# Side-chain replacements in a minibinder against a Dyadobacter transcriptional regulator

The target was a transcriptional regulator from Dyadobacter, or possibly one domain of it.

Target sequence: MERSITKIFNRILIDRRVRIWHVGTYLALVLLWDKNRQSSPFQVTRRMIMQMSRAKSPSTYHKHLKELEIFGYIKYLPSYHPKQGSKVWLVESKAN

Starting binder sequence: SRPKELFEIRKNIHRRFKDYPIDEVIEEFLEATSAMLGWTEEEYERQKELWKKAGEEVAEELAAQ

Structure prediction before any mutation:
Amino acid sequence: MERSITKIFNRILIDRRVRIWHVGTYLALVLLWDKNRQSSPFQVTRRMIMQMSRAKSPSTYHKHLKELEIFGYIKYLPSYHPKQGSKVWLVESKAN
Amino acid sequence: SRPKELFEIRKNIHRRFKDYPIDEVIEEFLEATSAMLGWTEEEYERQKELWKKAGEEVAEELAAQ
């Protein structure tokens, strides 16, 4: 059974470590997850990463993804393969 | 439903960041999401209007407090 994303966002939005850029990154991941039939993991390609970081470098996006992982809202497996994206899981958060 | 959940999320983002000028960040987010998800111009405008409406509802809510 698919869980409500509202509850996850309520936890994220009260987390004092979380800034607007983390929220934007997470929401983009949720929309992509939803487009991929709500499956986990789903792929995030380098092109998507650069588009999410439009005014910033790809390293800025990786920083926000890494911080979201440290905070407990995602897990990801980086890919160095030129034709595969990174795999991302939206995880049940232990944001305490 | 998912559309209702997403609208409430937009409002909660506005509430959380009411003291930060988030409009430029939302614009960047809309452009990135549109490119990533392949939105038509119609879908982009619909999403932009949903964000505008969410911000307006929160602003009205805060003004009434």

All structures and binding outcomes described here were predicted by computation, and none was measured.

## Step 1: F17M and A35M

Judged against the starting design, the F17M/A35M variant's predicted hold on the target was far looser. Binder loop residue F17 had rested against target R19, I20 and V23, and A35, in helix 2, against target Q51. The variant could not be placed reliably, and this step alone did not separate the two replacements.

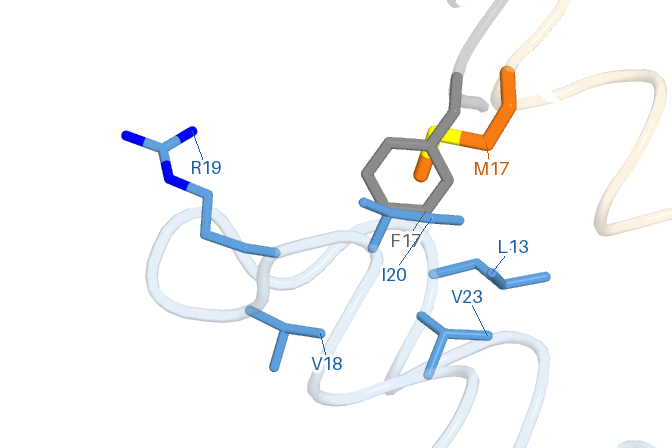
F17M, with the old side chain in gray, the new one in orange and target residues, including R19, I20 and V23, in blue. The close-ups each come from a single predicted structure, whose polar contacts are dashed; the text goes by what most predictions agree on, which may be fewer bonds.

## Step 2: R16T and A35R

The R16T/A35R variant's affinity was estimated to be far lower than that of the starting design. Binder R16, in helix 1, had hydrogen-bonded to the backbone of target L13 and V18. Threonine was probably too short to do so, although no dependable complex emerged and arginine beside target Q51 may also have contributed.

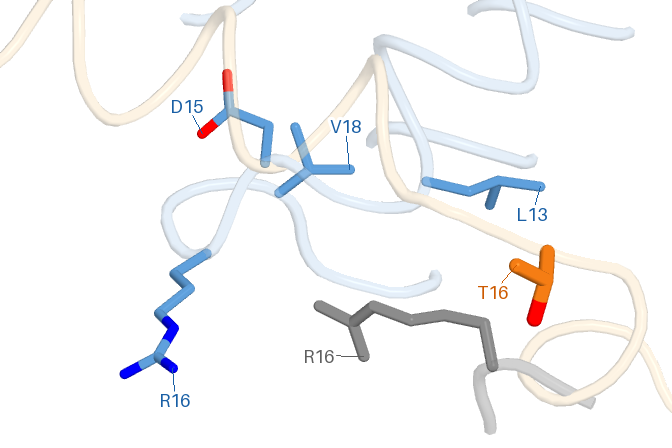
R16T, overlaid on the earlier design's pose, with target L13, D15 and V18.

## Step 3: I9V and I13L

Given I9V and I13L in helix 1, the binder was expected to bind much worse. Binder I9 had touched target I5, T6 and F9, whereas valine reached only F9. Leucine at binder position 13 kept target V23 but lost target L13. Side-chain shape thus appeared to matter as well as hydrophobicity. The starting design remained the current lead.

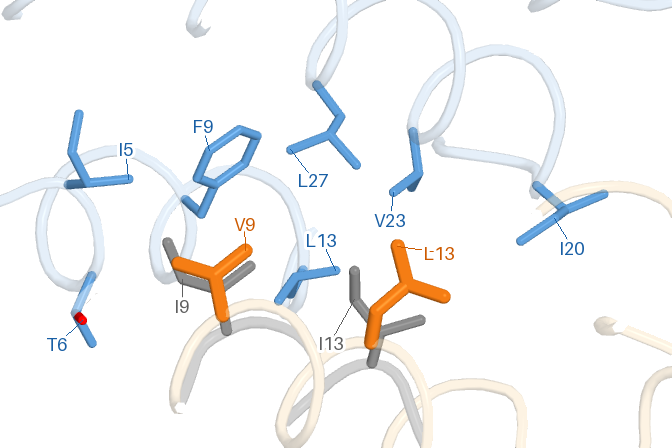
I9V and I13L with target I5, T6, F9, L13 and V23.

## Step 4: R2K and F29M

With R2K and F29M, the modelled hold on the target was firmer than the current lead's, and both replacements were carried forward. In helix 1, binder K2 preserved the salt bridge to target D34 and contact with I5, while giving up W33. In helix 2, binder M29 lay against target G24 and L27 but no longer A28. These contacts did not explain the gain, and neither replacement could be credited alone.

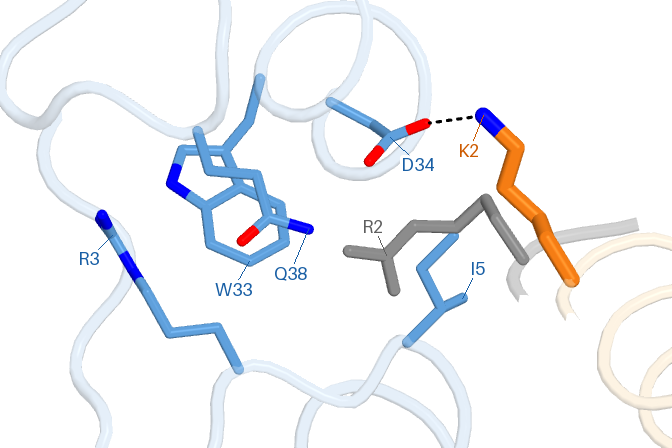
R2K with target I5, W33 and D34.

## Step 5: A35M

The A35M variant's affinity was estimated to be close to that of the current lead, and it was not retained. Methionine met target Q51 just as alanine had. This tolerance pointed to F17M as the likelier cause of the loss in step 1.

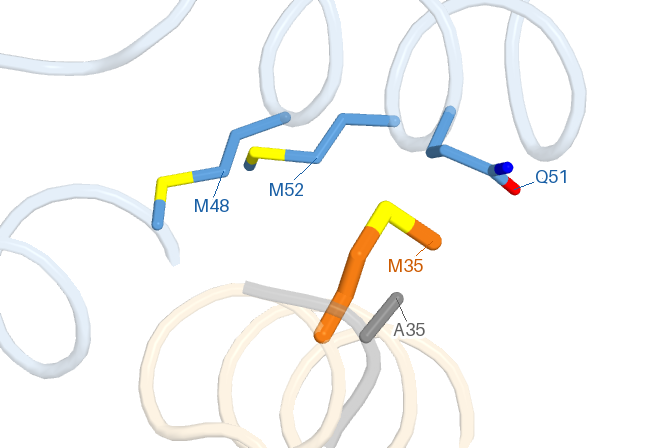
A35M with target M48, Q51 and M52.

## Step 6: R16Y and T33E

A binder carrying R16Y and T33E was predicted to bind much worse, and its position on the target was uncertain. Tyrosine probably could not reproduce binder R16's hydrogen bonds to the backbone of target L13, D15 and V18. T33E, in helix 2, also put a charge where threonine had grazed the nonpolar target residues A28 and L31.

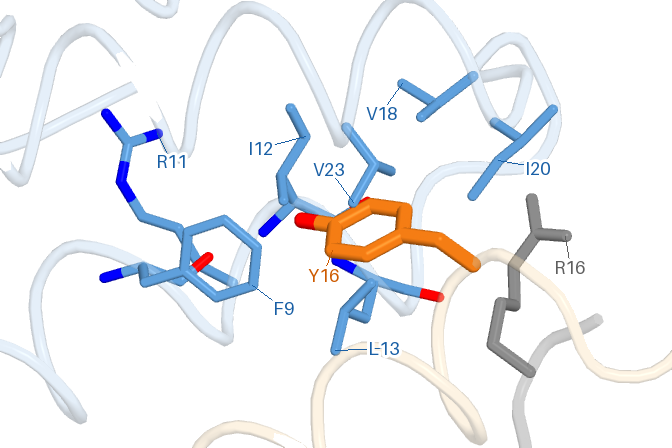
R16Y, overlaid on the earlier design's pose, with target I12, L13 and V18.

## Step 7: F7Y and K52E

Relative to the current lead, the F7Y/K52E variant's computed hold was looser. Neither binder position, in helices 1 and 3 respectively, engaged the target consistently before or after. Elsewhere, small gains came with losses, including binder E5's hydrogen bond to target T6, but the contacts offered no direct explanation.

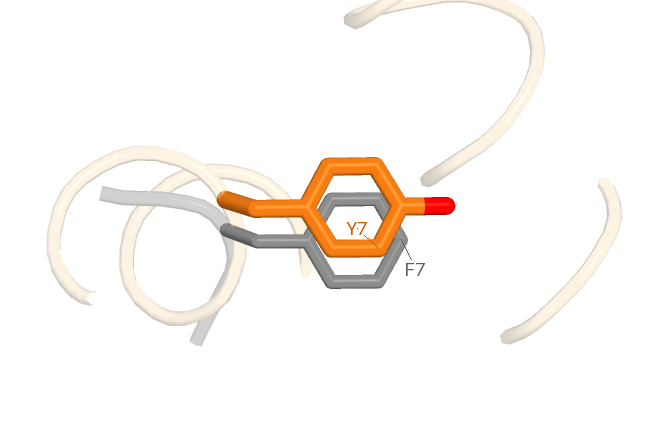
F7Y, with no target residue near enough to be drawn.

## Step 8: T33W and L37Q

The estimated affinity of the T33W/L37Q variant was far below the current lead's. Binder W33 settled against target A28 and L31. Further along helix 2, however, L37 had covered target L31 and L32 and made a backbone hydrogen bond to K35, whereas glutamine only brushed K35. The binder also shifted, perhaps because of the added bulk, the missing leucine or both.

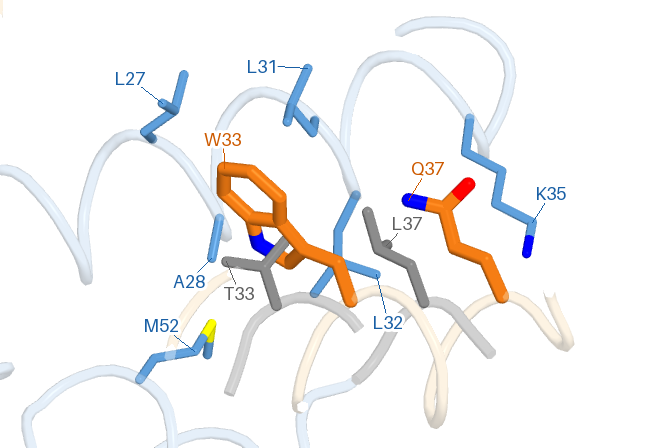
T33W and L37Q with target A28, L31, L32 and K35.

## Step 9: K2E

Given K2E alone, the binder was expected to bind much worse. Lysine had paired with target D34 and leaned on target I5, while glutamate made no lasting contact. Reversing the charge plausibly turned attraction to D34 into repulsion.

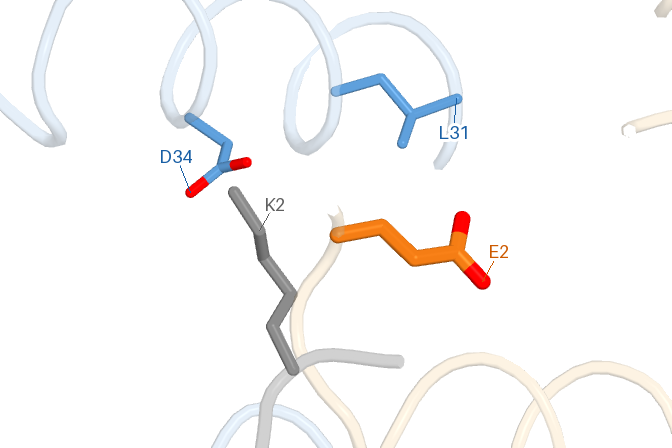
K2E, with the old binder overlaid on the new pose, near target L31 and D34.

## Step 10: I9D

Judged against the current lead, the I9D variant's predicted hold was far looser, and no reliable bound arrangement was found. Isoleucine had fitted against target I5, T6 and F9. Burying a carboxylate in this largely nonpolar patch would probably have carried a high desolvation cost.

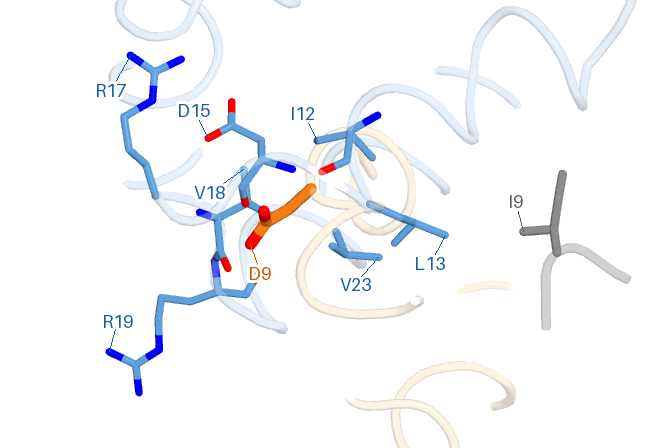
I9D, overlaid on the earlier design's pose, with target I12, L13 and V18.

## Step 11: F17R

The F17R variant's affinity was estimated to be far lower than that of the current lead, and its docking was uncertain. A flexible, charged side chain was presumably a poor substitute for a ring lying against target I20 and V23, particularly beside the positive target R19.

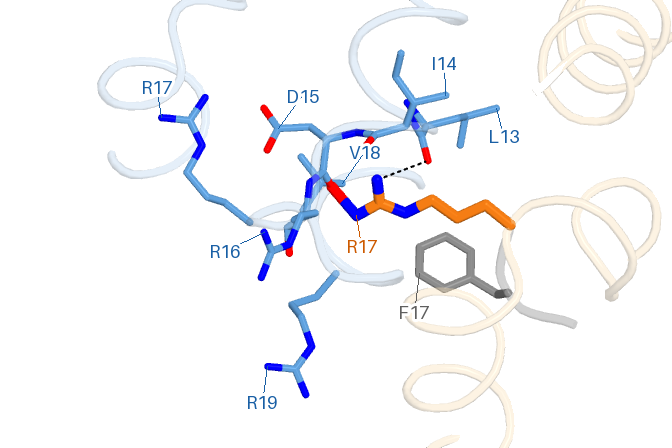
F17R with target L13, D15, V18 and R19.

## Step 12: L50E

With L50E in helix 3, the binder was predicted to bind much worse. Neither side chain touched the target persistently, yet binder K2 lost contact with target I5, and binder I13 with target F9. The new charge may have disturbed the binder's own helix packing, though the contacts did not establish this.

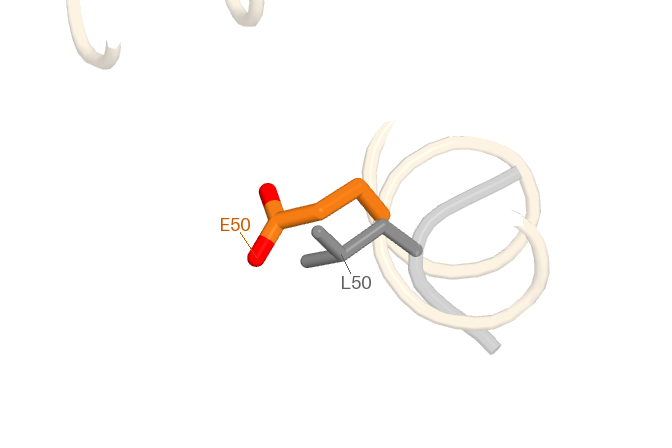
L50E, with no target residue close enough to show.

## Step 13: F17L

The F17L variant's modelled hold was far looser than the current lead's. Although leucine is hydrophobic, the variant yielded no trustworthy complex. The surface formed by target R19, I20 and V23 seemed to need the size or flat face of phenylalanine.

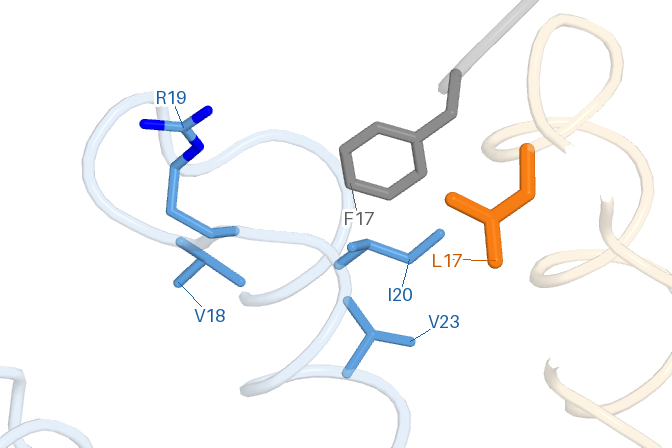
F17L with target V18, R19, I20 and V23.

## Step 14: F17M and A35N

For F17M with A35N, estimated affinity was far below that of the current lead, and the binding mode was unresolved. An effect of asparagine near target Q51 could not be excluded, but removal of the binder's F17 ring was the simpler explanation given steps 11 and 13.

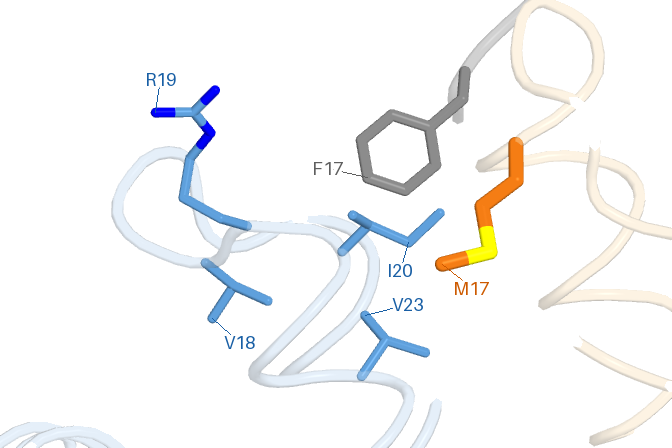
F17M with target V18, R19, I20 and V23.

## Step 15: R16M and M29L

Given R16M and M29L, the binder was expected to bind much worse and could not be positioned with confidence. Methionine lacked the donors through which binder R16 had bonded to the target backbone. Branched leucine may also have fitted target G24 and L27 less well than binder M29.

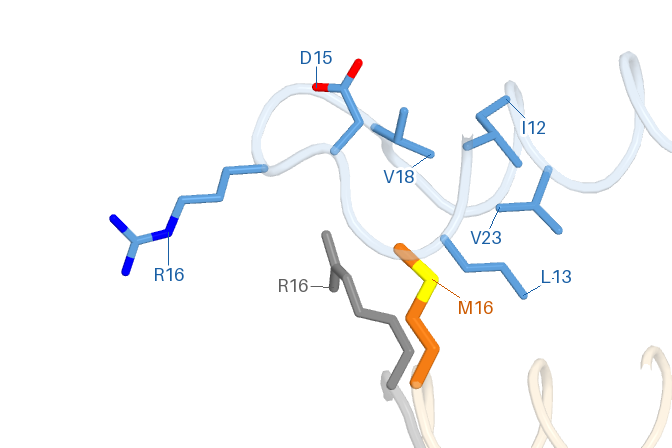
R16M with target L13, D15 and V18.

## Step 16: F17M and Y20T

Compared with the current lead, the F17M/Y20T variant had a far looser predicted hold and no well-defined placement. Both replacements removed binder loop rings that had contacted target I20. The result fitted a need for F17 but left the separate value of Y20 unknown.

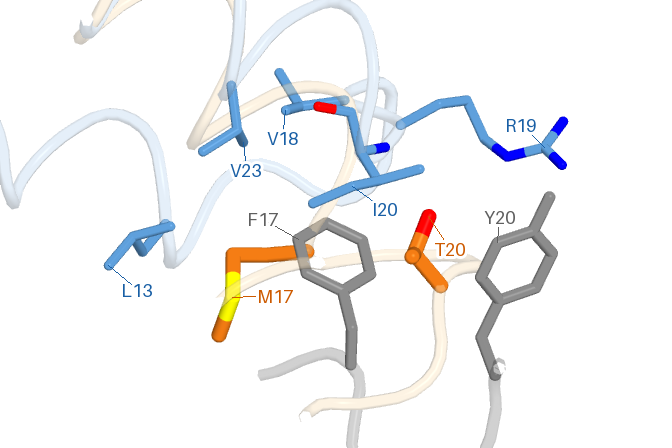
F17M and Y20T, overlaid on the earlier design's pose, with target R19, I20 and V23.

## Step 17: G38D

The G38D variant's affinity was estimated to be higher than that of the current lead, which it replaced. Glycine, in the loop after binder helix 2, had made no stable target contact, whereas aspartate formed a salt bridge with target R47. This charge pair probably drove the gain. Elsewhere, new contacts included a hydrogen bond from binder N12 to target N10, while binder R16 and L37 lost their bonds to target D15 and K35, respectively.

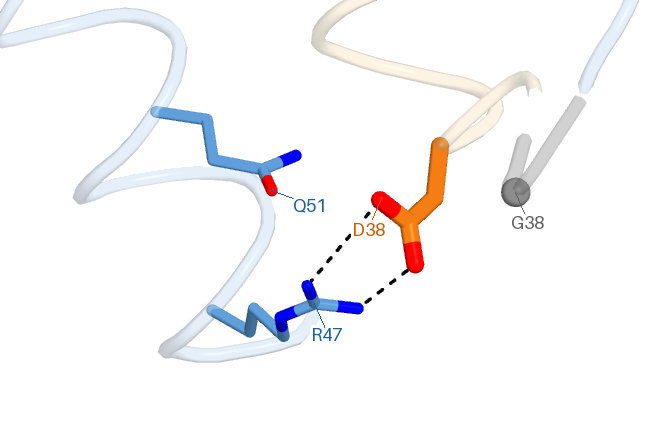
G38D with target R47 and Q51.

## Step 18: E5T and I9Y

With E5T and I9Y in helix 1, the binder was predicted to bind worse than the current lead, and neither was kept. Tyrosine retained isoleucine's contacts, reached target N10 and hydrogen-bonded to target T6. Threonine, however, lost binder E5's hydrogen bonds to target S4 and T6, and binder K2 lost its salt bridge to target E2 and its packing against I5 and D34. These losses may have outweighed what tyrosine added.

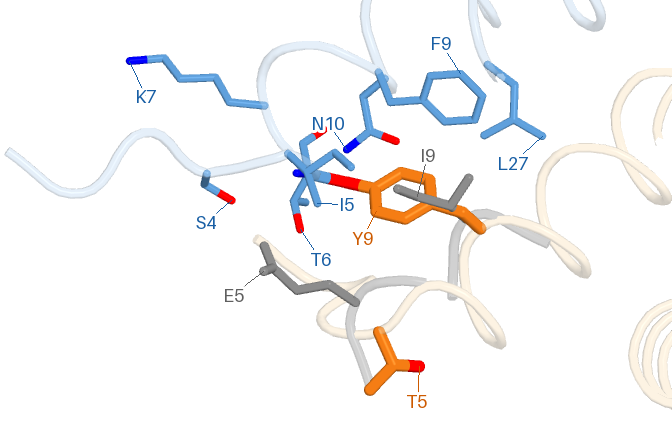
E5T and I9Y with target S4, I5, T6, F9 and N10.

## The final design: R2K, F29M and G38D

The best design overall carried R2K, F29M and G38D. It was predicted to bind far better than the starting design, with a confidently modelled interface.

Final binder sequence: SKPKELFEIRKNIHRRFKDYPIDEVIEEMLEATSAMLDWTEEEYERQKELWKKAGEEVAEELAAQ

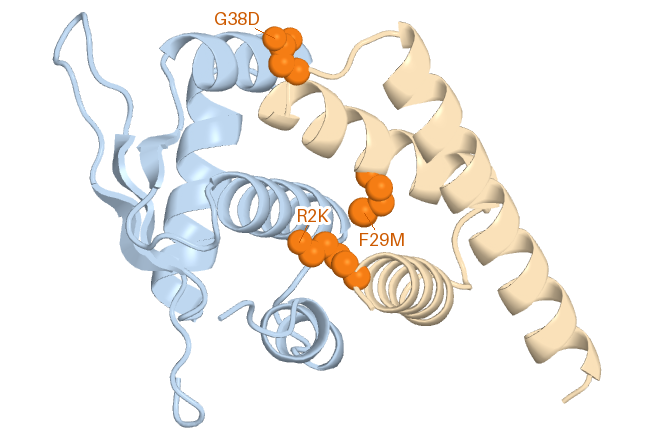
The final complex, with the target in pale blue, the binder in pale orange and side chains that differ from the start as orange spheres.

## What the predictions favored

The predictions favored a closely fitted hydrophobic binder face. In helix 1, I9 and I13 lay along target I5, F9, L13 and V23. In the following loop, F17 covered target R19, I20 and V23, and every variant lacking it fared far worse. In helix 2 of the final model, M29 met target I20, V23 and G24, and L37 met target L31 and L32. Binder M36, which was never varied, sat among target residues including A28, L32, M48 and M52.

Around this face, the favored polar side chains complemented their partners: a positive residue at binder position 2 for target D34, glutamate at 5 for target S4 and T6, arginine at 16 for the backbone of target L13 and V18, and aspartate at 38 for target R47. Binder position 35 accepted alanine or methionine about equally.

The predictions argued against negative charge at binder positions 2, 9 and 50, even though the last made no steady contact with the target, and against exchanging F17 even for leucine. Less certainly, because the replacements came in pairs, they also disfavored removing R16, reshaping I9 and I13, or making L37 polar.